Target, a fatty acid-binding protein from Plakobranchidae: MDSSFIGSWKLDPSKNVGMEAFGKAMGLPPDQVENYNKLSYVVTMTQDGEKFTVSVDFAGAMPNRSYTMKLGETIDYNSAAGVTAKLTVTMDNGKVLETYENEEKKTKWTVQRSVAGNEMTAVTKLGDATLTQVLIKV

Starting design, an 84-residue minibinder: MKRKILIIRLKVDEDEILEIKIIQDENGEADIYQIFYKKDENGEWKIKSKKYFKAKSEKAIYYFLFFILIHYIGVEVEIEEYEE

Computed backbone of the complex, before any changes:
């Protein structure tokens, strides 16, 4: 994993783009969008040799999550809600690409991450819906 | 004590439903149940599995919902809300 991604990154929800269309794609009523636009958490990325660890800290709102893997490896990703998907993480032109697949429904979504200075941009694609989130290095 | 009930039913397959039941109290804490139902050979819905999570804040409810619903995009959704 590129060293520019290593560190701790806090989601700045004021910079979210596309949450209304993204929530609609998930089947949520439009009046719930503001509740999802308030979510914040800290993502910490570390690396030890070929393995990297991603940790998500919800500031006590939920149990923290972490996973450890190699680039190109496919793992069983267990979400905070206990639902499992296949996760593969690759690097492409200096960007991180996370690919998630729900085996049962054969649905797929991706998160592409890029770093510029103290900002990480995370773009989630789910069908035709796109959610852009910005995380600030802490 | 008044409680808000939110039930989200996801038609995961012709014979499988995921039900998320959220029972939120006046303090913003909630009991969250994740119940998988599967239709048996006789056409009767049976509980396949049940999971429980205690949300200690309203934010925890939204984190839970966000991280579970992303797995089921394009699935038929039924939503029920009421107070007790």

The site on the target comprised a helical region including Phe22, Met26, Asn35 and Tyr36, loops including residues 58–63 and 80–81, and strand residues such as Val83, Trp109 and Leu126. Every structure and outcome below reflects a computational prediction, not a laboratory measurement. Each variant was made from, and compared with, the best design so far, called the reference.

The first variant carried p.Ile79Arg, in the binder's fifth strand. The starting design could not be placed reliably on the target, so Ile79 had no known partners. The swap brought a predicted gain in affinity and became the reference. Arg79 hydrogen-bonded to the backbone of target Gly27, suggesting that a long donor side chain helped settle the binder in place.

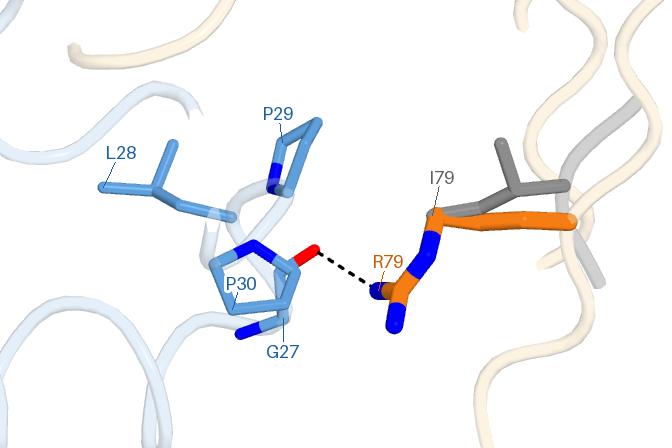
The p.Ile79Arg swap near target Gly27, Leu28 and Pro29, with the old side chain gray, the new one orange and target residues blue. Each close-up shows one of several predicted models, with close polar atoms joined by dashes; the description keeps to bonds found in a majority of the models.

Next came p.Tyr62Ile + p.Tyr63Leu, in the binder's helix. Tyr62 had hydrogen-bonded to target Gln32 and Asn35 and touched Tyr36 and Leu39. Tyr63 had lain against target Leu39, Phe58, Ala61 and Met62 and bonded to the Ser40 backbone. Predicted affinity stayed about level, and the reference stood. The new residues lost the hydrogen bonds but kept most of the packing, which may have been what mattered.

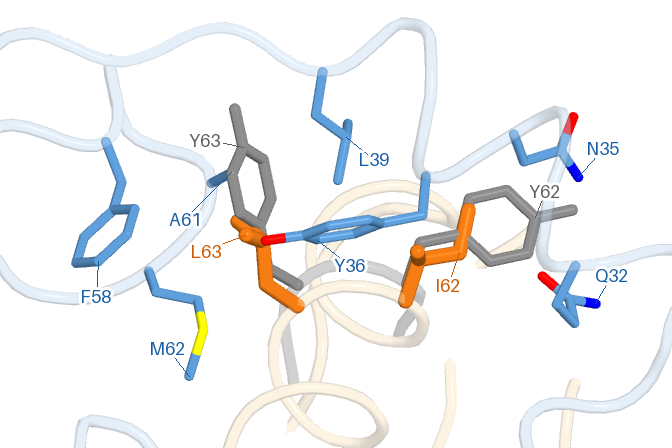
The p.Tyr62Ile + p.Tyr63Leu swaps among target Asn35, Tyr36, Leu39, Phe58 and Met62.

The swap p.Tyr72Leu replaced a ring at the end of the helix that had rested on target Val83. According to the model, it probably lowered affinity, and it was dropped. The binder no longer had a dependable placement, perhaps because leucine lacked the reach and breadth of tyrosine.

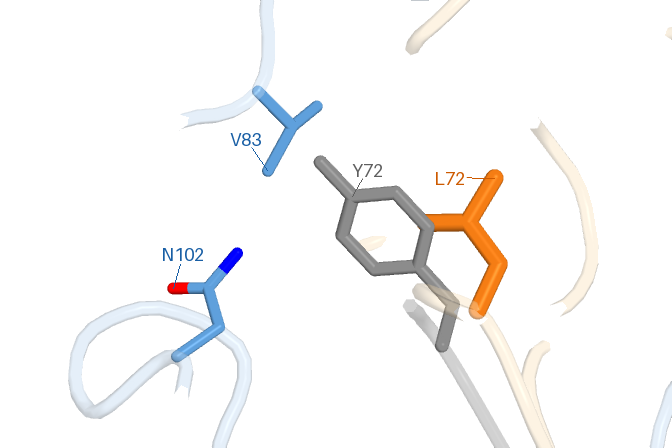
The p.Tyr72Leu swap beside target Val83 and Asn102.

In the third strand, p.Gln34Glu altered a residue that had hydrogen-bonded to the backbone of target Ala81. Binding was predicted to deteriorate, so Gln34 stayed. The variant's position on the target became uncertain. Glutamate has the shape of glutamine but ordinarily cannot donate a hydrogen bond, and its charge would be unwelcome near a backbone carbonyl.

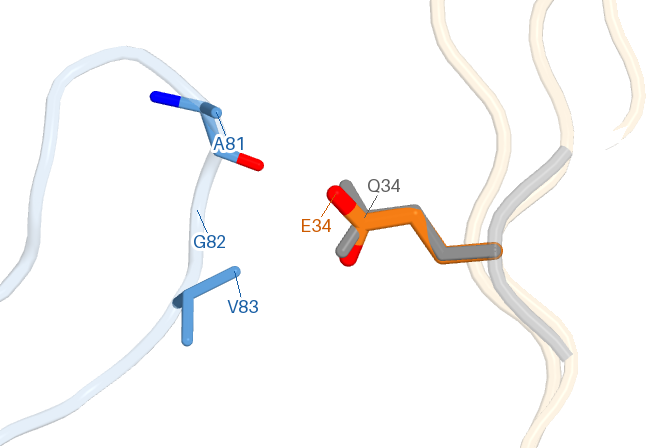
The p.Gln34Glu variant laid onto the earlier design's pose, near target Ala81, Gly82 and Val83.

The helix swap p.Phe67Leu removed a ring that had leaned on target Phe58. This variant was predicted to bind more strongly and became the reference. Leu67 only grazed target Met62, Ser79, Ala80 and Ala81, and binder Tyr62 lost its bond to target Gln32. These contacts did not explain the gain, although a smaller side chain may have eased crowding.

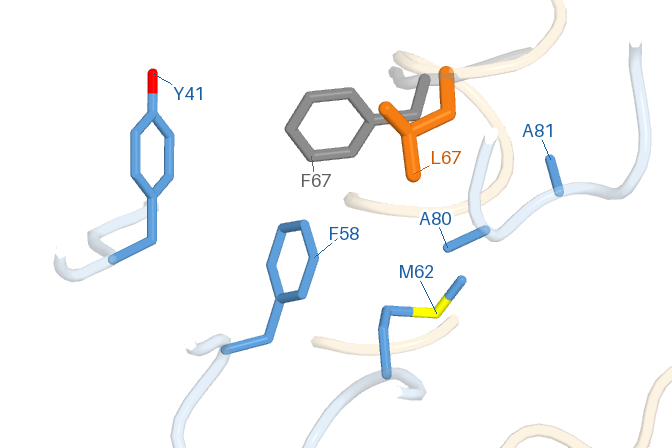
The p.Phe67Leu swap among target Phe58, Met62, Ala80 and Ala81.

Early in the helix, p.Ala60Glu changed a residue in light contact with target Ala61 and Met62. The result was a predicted loss of affinity, and alanine was kept. No reliable complex emerged, plausibly because a longer, charged side chain fitted poorly against this nonpolar loop.

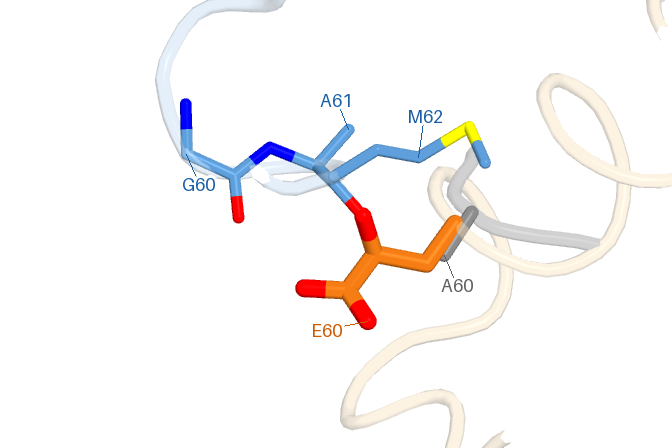
The p.Ala60Glu swap beside target Gly60, Ala61 and Met62.

In the loop preceding the helix, p.Ser57Leu replaced a serine that had just brushed target Ala61. Predicted affinity fell sharply, and the swap was discarded. The binder could not be positioned with confidence. So faint a contact hardly accounted for the loss, and serine may instead have supported the binder's own turn into the helix.

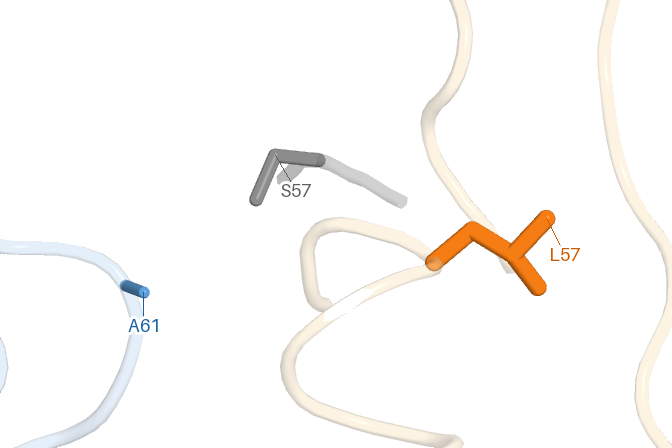
The p.Ser57Leu variant laid onto the earlier design's pose, near target Ala61.

The swap p.Tyr62Phe removed the hydroxyl from a helix residue that had hydrogen-bonded to target Asn35 and touched Asn35, Tyr36 and Leu39. In the model, affinity was little altered, and Tyr62 remained. Phenylalanine kept the same neighbors without the bond. As with isoleucine earlier, nonpolar contact appeared sufficient.

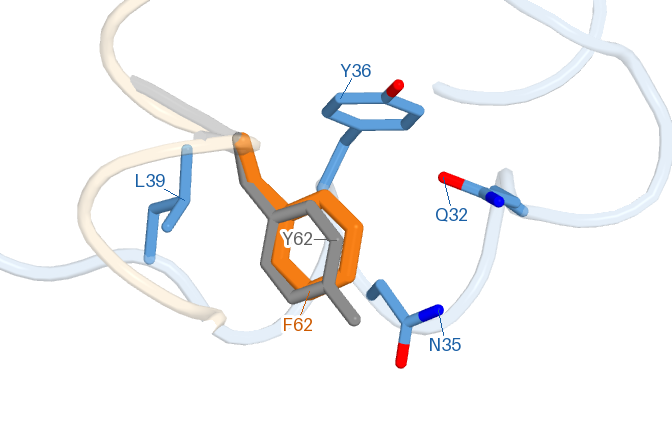
The p.Tyr62Phe swap beside target Asn35, Tyr36 and Leu39.

Further along the helix, p.Leu69Tyr changed a residue that had sat against target Met26 and Leu28. Binding was predicted to improve, making this the reference. Tyr69 kept both partners. Elsewhere, binder Ala60 gained contact with target Ala61, binder Leu67 with target Ala81, and binder Phe53 moved from target Met62 to Ala81. The larger ring may have seated the helix more snugly.

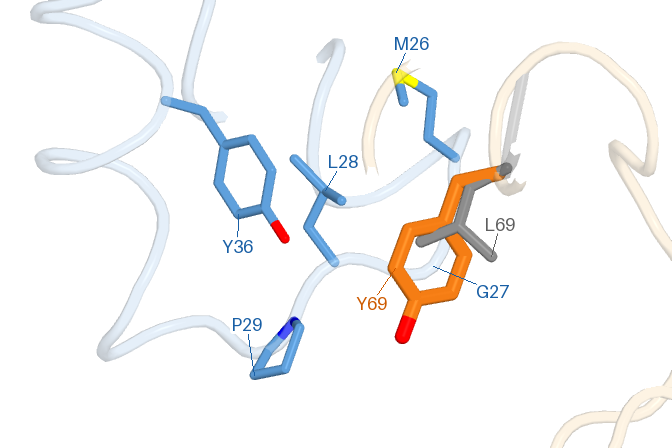
The p.Leu69Tyr swap beside target Met26, Gly27 and Leu28.

The helix swap p.Tyr63Ile replaced a ring nestled among target Leu39, Phe58 and Met62. The variant was expected to bind about as strongly as the reference and was not adopted. Isoleucine reached the same residues, as leucine had, suggesting that this pocket needed hydrophobic bulk but not necessarily a ring.

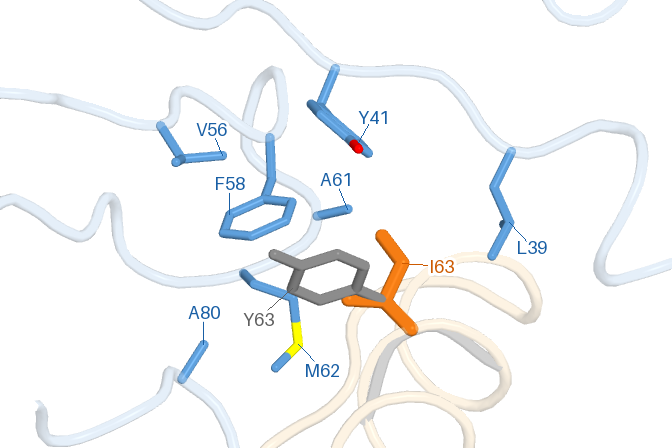
The p.Tyr63Ile swap among target Leu39, Phe58 and Met62.

With p.Gln34Arg, the strand glutamine bonded to the backbone of target Ala81 was changed again. Predicted affinity declined, and Gln34 was retained. Arg34 bonded to the backbones of target Ala81 and Gly82, and binder His71 and Tyr72 gained bonds to target Thr84 and Glu104. However, binder Lys51 lost its bond to target Gly82, so arginine may have displaced a useful neighbor. Since glutamate also fared worse, a neutral donor seemed best suited here.

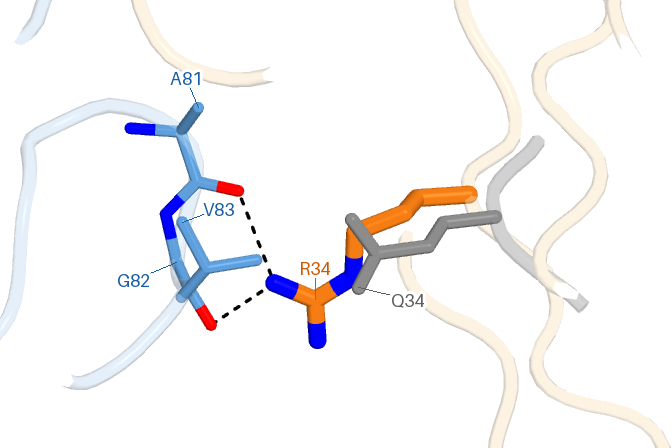
The p.Gln34Arg swap beside target Ala81, Gly82 and Val83.

The loop swap p.Lys56Val replaced a lysine that had skimmed target Gly60 and Ala61. Predicted affinity was roughly unchanged, and the reference held. Valine made the same slight contacts, so this side chain probably contributed little.

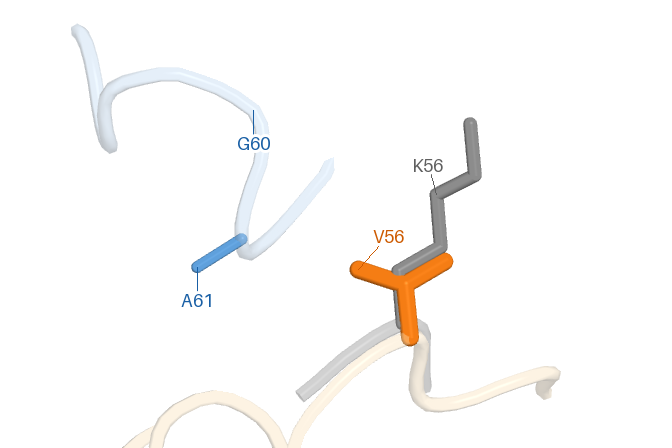
The p.Lys56Val swap near target Gly60 and Ala61.

Just beyond the helix, p.Ile73Ala trimmed a loop residue that had touched target Met26, Thr107 and Leu126. By the model's estimate, it probably raised affinity, and it was carried forward. Ala73 still met target Met26 and Leu126, and binder Gly74 formed a backbone-to-backbone hydrogen bond with target Met26. Binder Phe53 shifted to target Met62 and Pro63, and binder Arg79 lost its bond to target Gly27. Removing bulk may have let the loop draw closer.

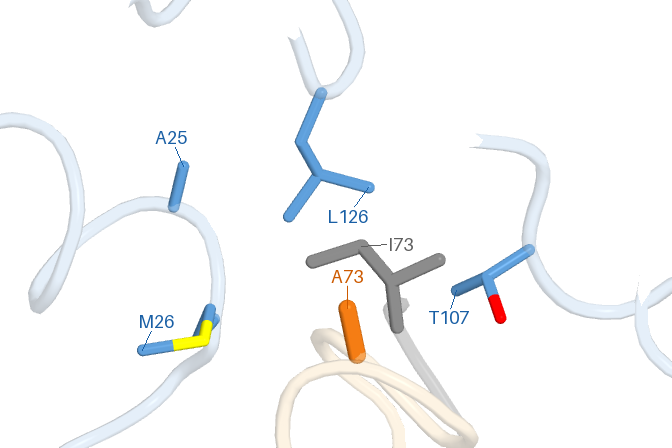
The p.Ile73Ala swap among target Met26, Thr107 and Leu126.

The swap p.Ala73Gln then lengthened that alanine, which had lain against target Met26 and Leu126. Binding was predicted to weaken, so Ala73 stayed. Gln73 touched target Thr107 and Leu126 but not Met26. Salt bridges appeared from binder Glu16 and Lys48 to target Lys105 and Glu104, respectively, though Lys48 also approached the like-charged Lys105. Binder Lys51 and Ile68 lost their hold on target residues 81–83. As with isoleucine, extra bulk probably fitted less well.

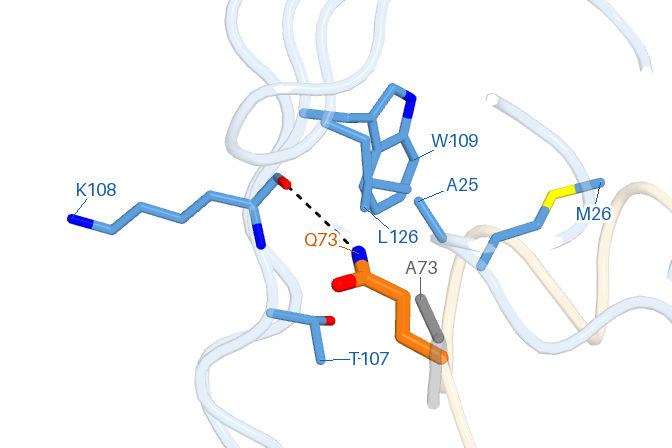
The p.Ala73Gln swap among target Met26, Thr107 and Leu126.

In p.Ala55Ile + p.Ile70Leu, Ala55 of the fourth strand had lacked a steady partner, while Ile70 of the helix had touched target Phe22, Met26 and Trp109. The variant was predicted to bind more tightly and became the reference. Ile55 reached target Met62, and Leu70 kept its predecessor's partners. Binder Lys56 gained a backbone-to-backbone bond with target Ala61, binder Phe53 moved to target Ala81 and Gly82, and binder Tyr62 left target Leu39. Better nonpolar fit was a plausible cause, but neither swap was tested alone.

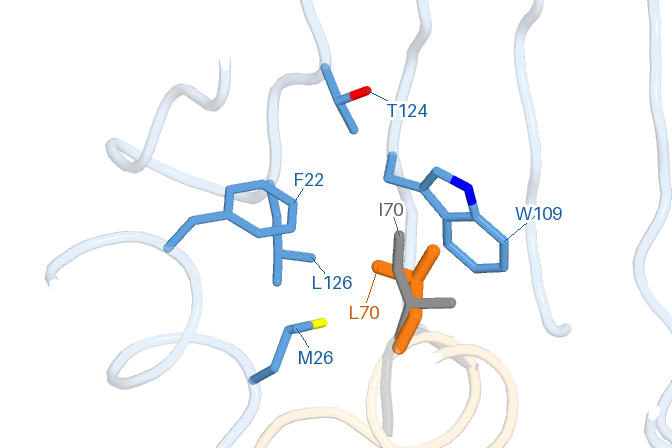
The p.Ile70Leu swap among target Phe22, Met26 and Trp109.

In the first strand, p.Val12Ile enlarged a residue that had touched target Glu104. Predicted affinity matched that of the reference, and Val12 was kept. Isoleucine made the same contact, and its extra carbon apparently added little.

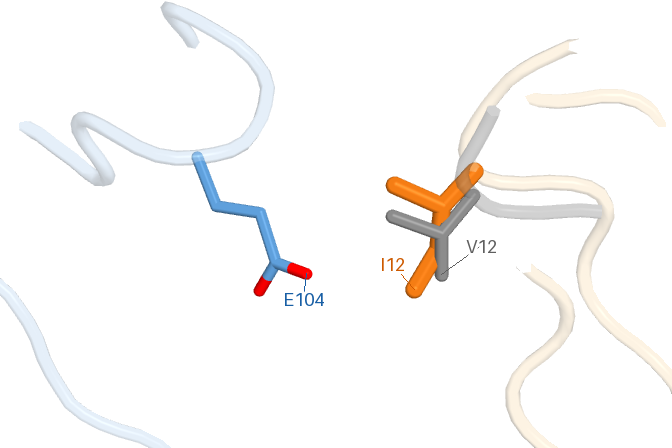
The p.Val12Ile swap beside target Glu104.

The best design therefore carried p.Ala55Ile + p.Phe67Leu + p.Leu69Tyr + p.Ile70Leu + p.Ile73Ala + p.Ile79Arg. Its modelled interface was confident, and its predicted binding far exceeded that of the start.

Final design: MKRKILIIRLKVDEDEILEIKIIQDENGEADIYQIFYKKDENGEWKIKSKKYFKIKSEKAIYYFLFLIYLHYAGVEVEREEYEE

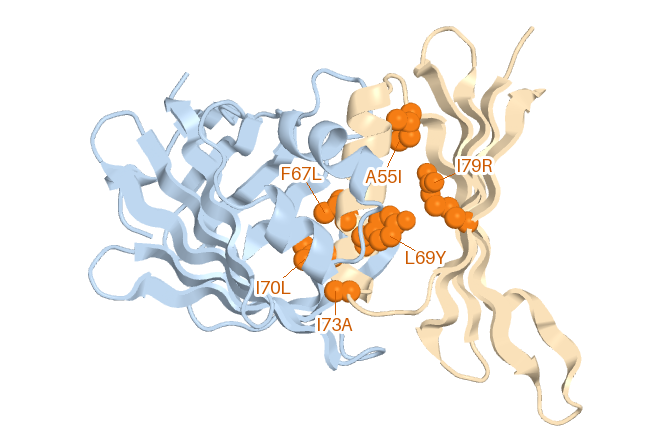
The final complex, with the target pale blue, the binder pale orange and side chains differing from the start as orange spheres.

Overall, the predictions favored a hydrophobic binder helix matched in size to the target's surface. Positions 62 and 63 accepted aromatic or aliphatic side chains against target Tyr36 and Phe58, respectively. Leucine was preferred at 67, beside target Ala80 and Ala81, and tyrosine at 69 and 72, against target Leu28 and Val83. Leu70, against target Phe22, Met26 and Trp109, was favored together with Ile55, against target Met62.

Around this core, the predictions favored binder Gln34 donating to the backbone of target Ala81, alongside binder Lys51 bonded to target Gly82. They also favored arginine at 79, which ended beside target Pro29 and Gln32, and small residues at 57, 60 and 73. They disfavored either charge at 34, glutamate at 60, leucine at 72, larger side chains at 73 and, most strongly, leucine at 57.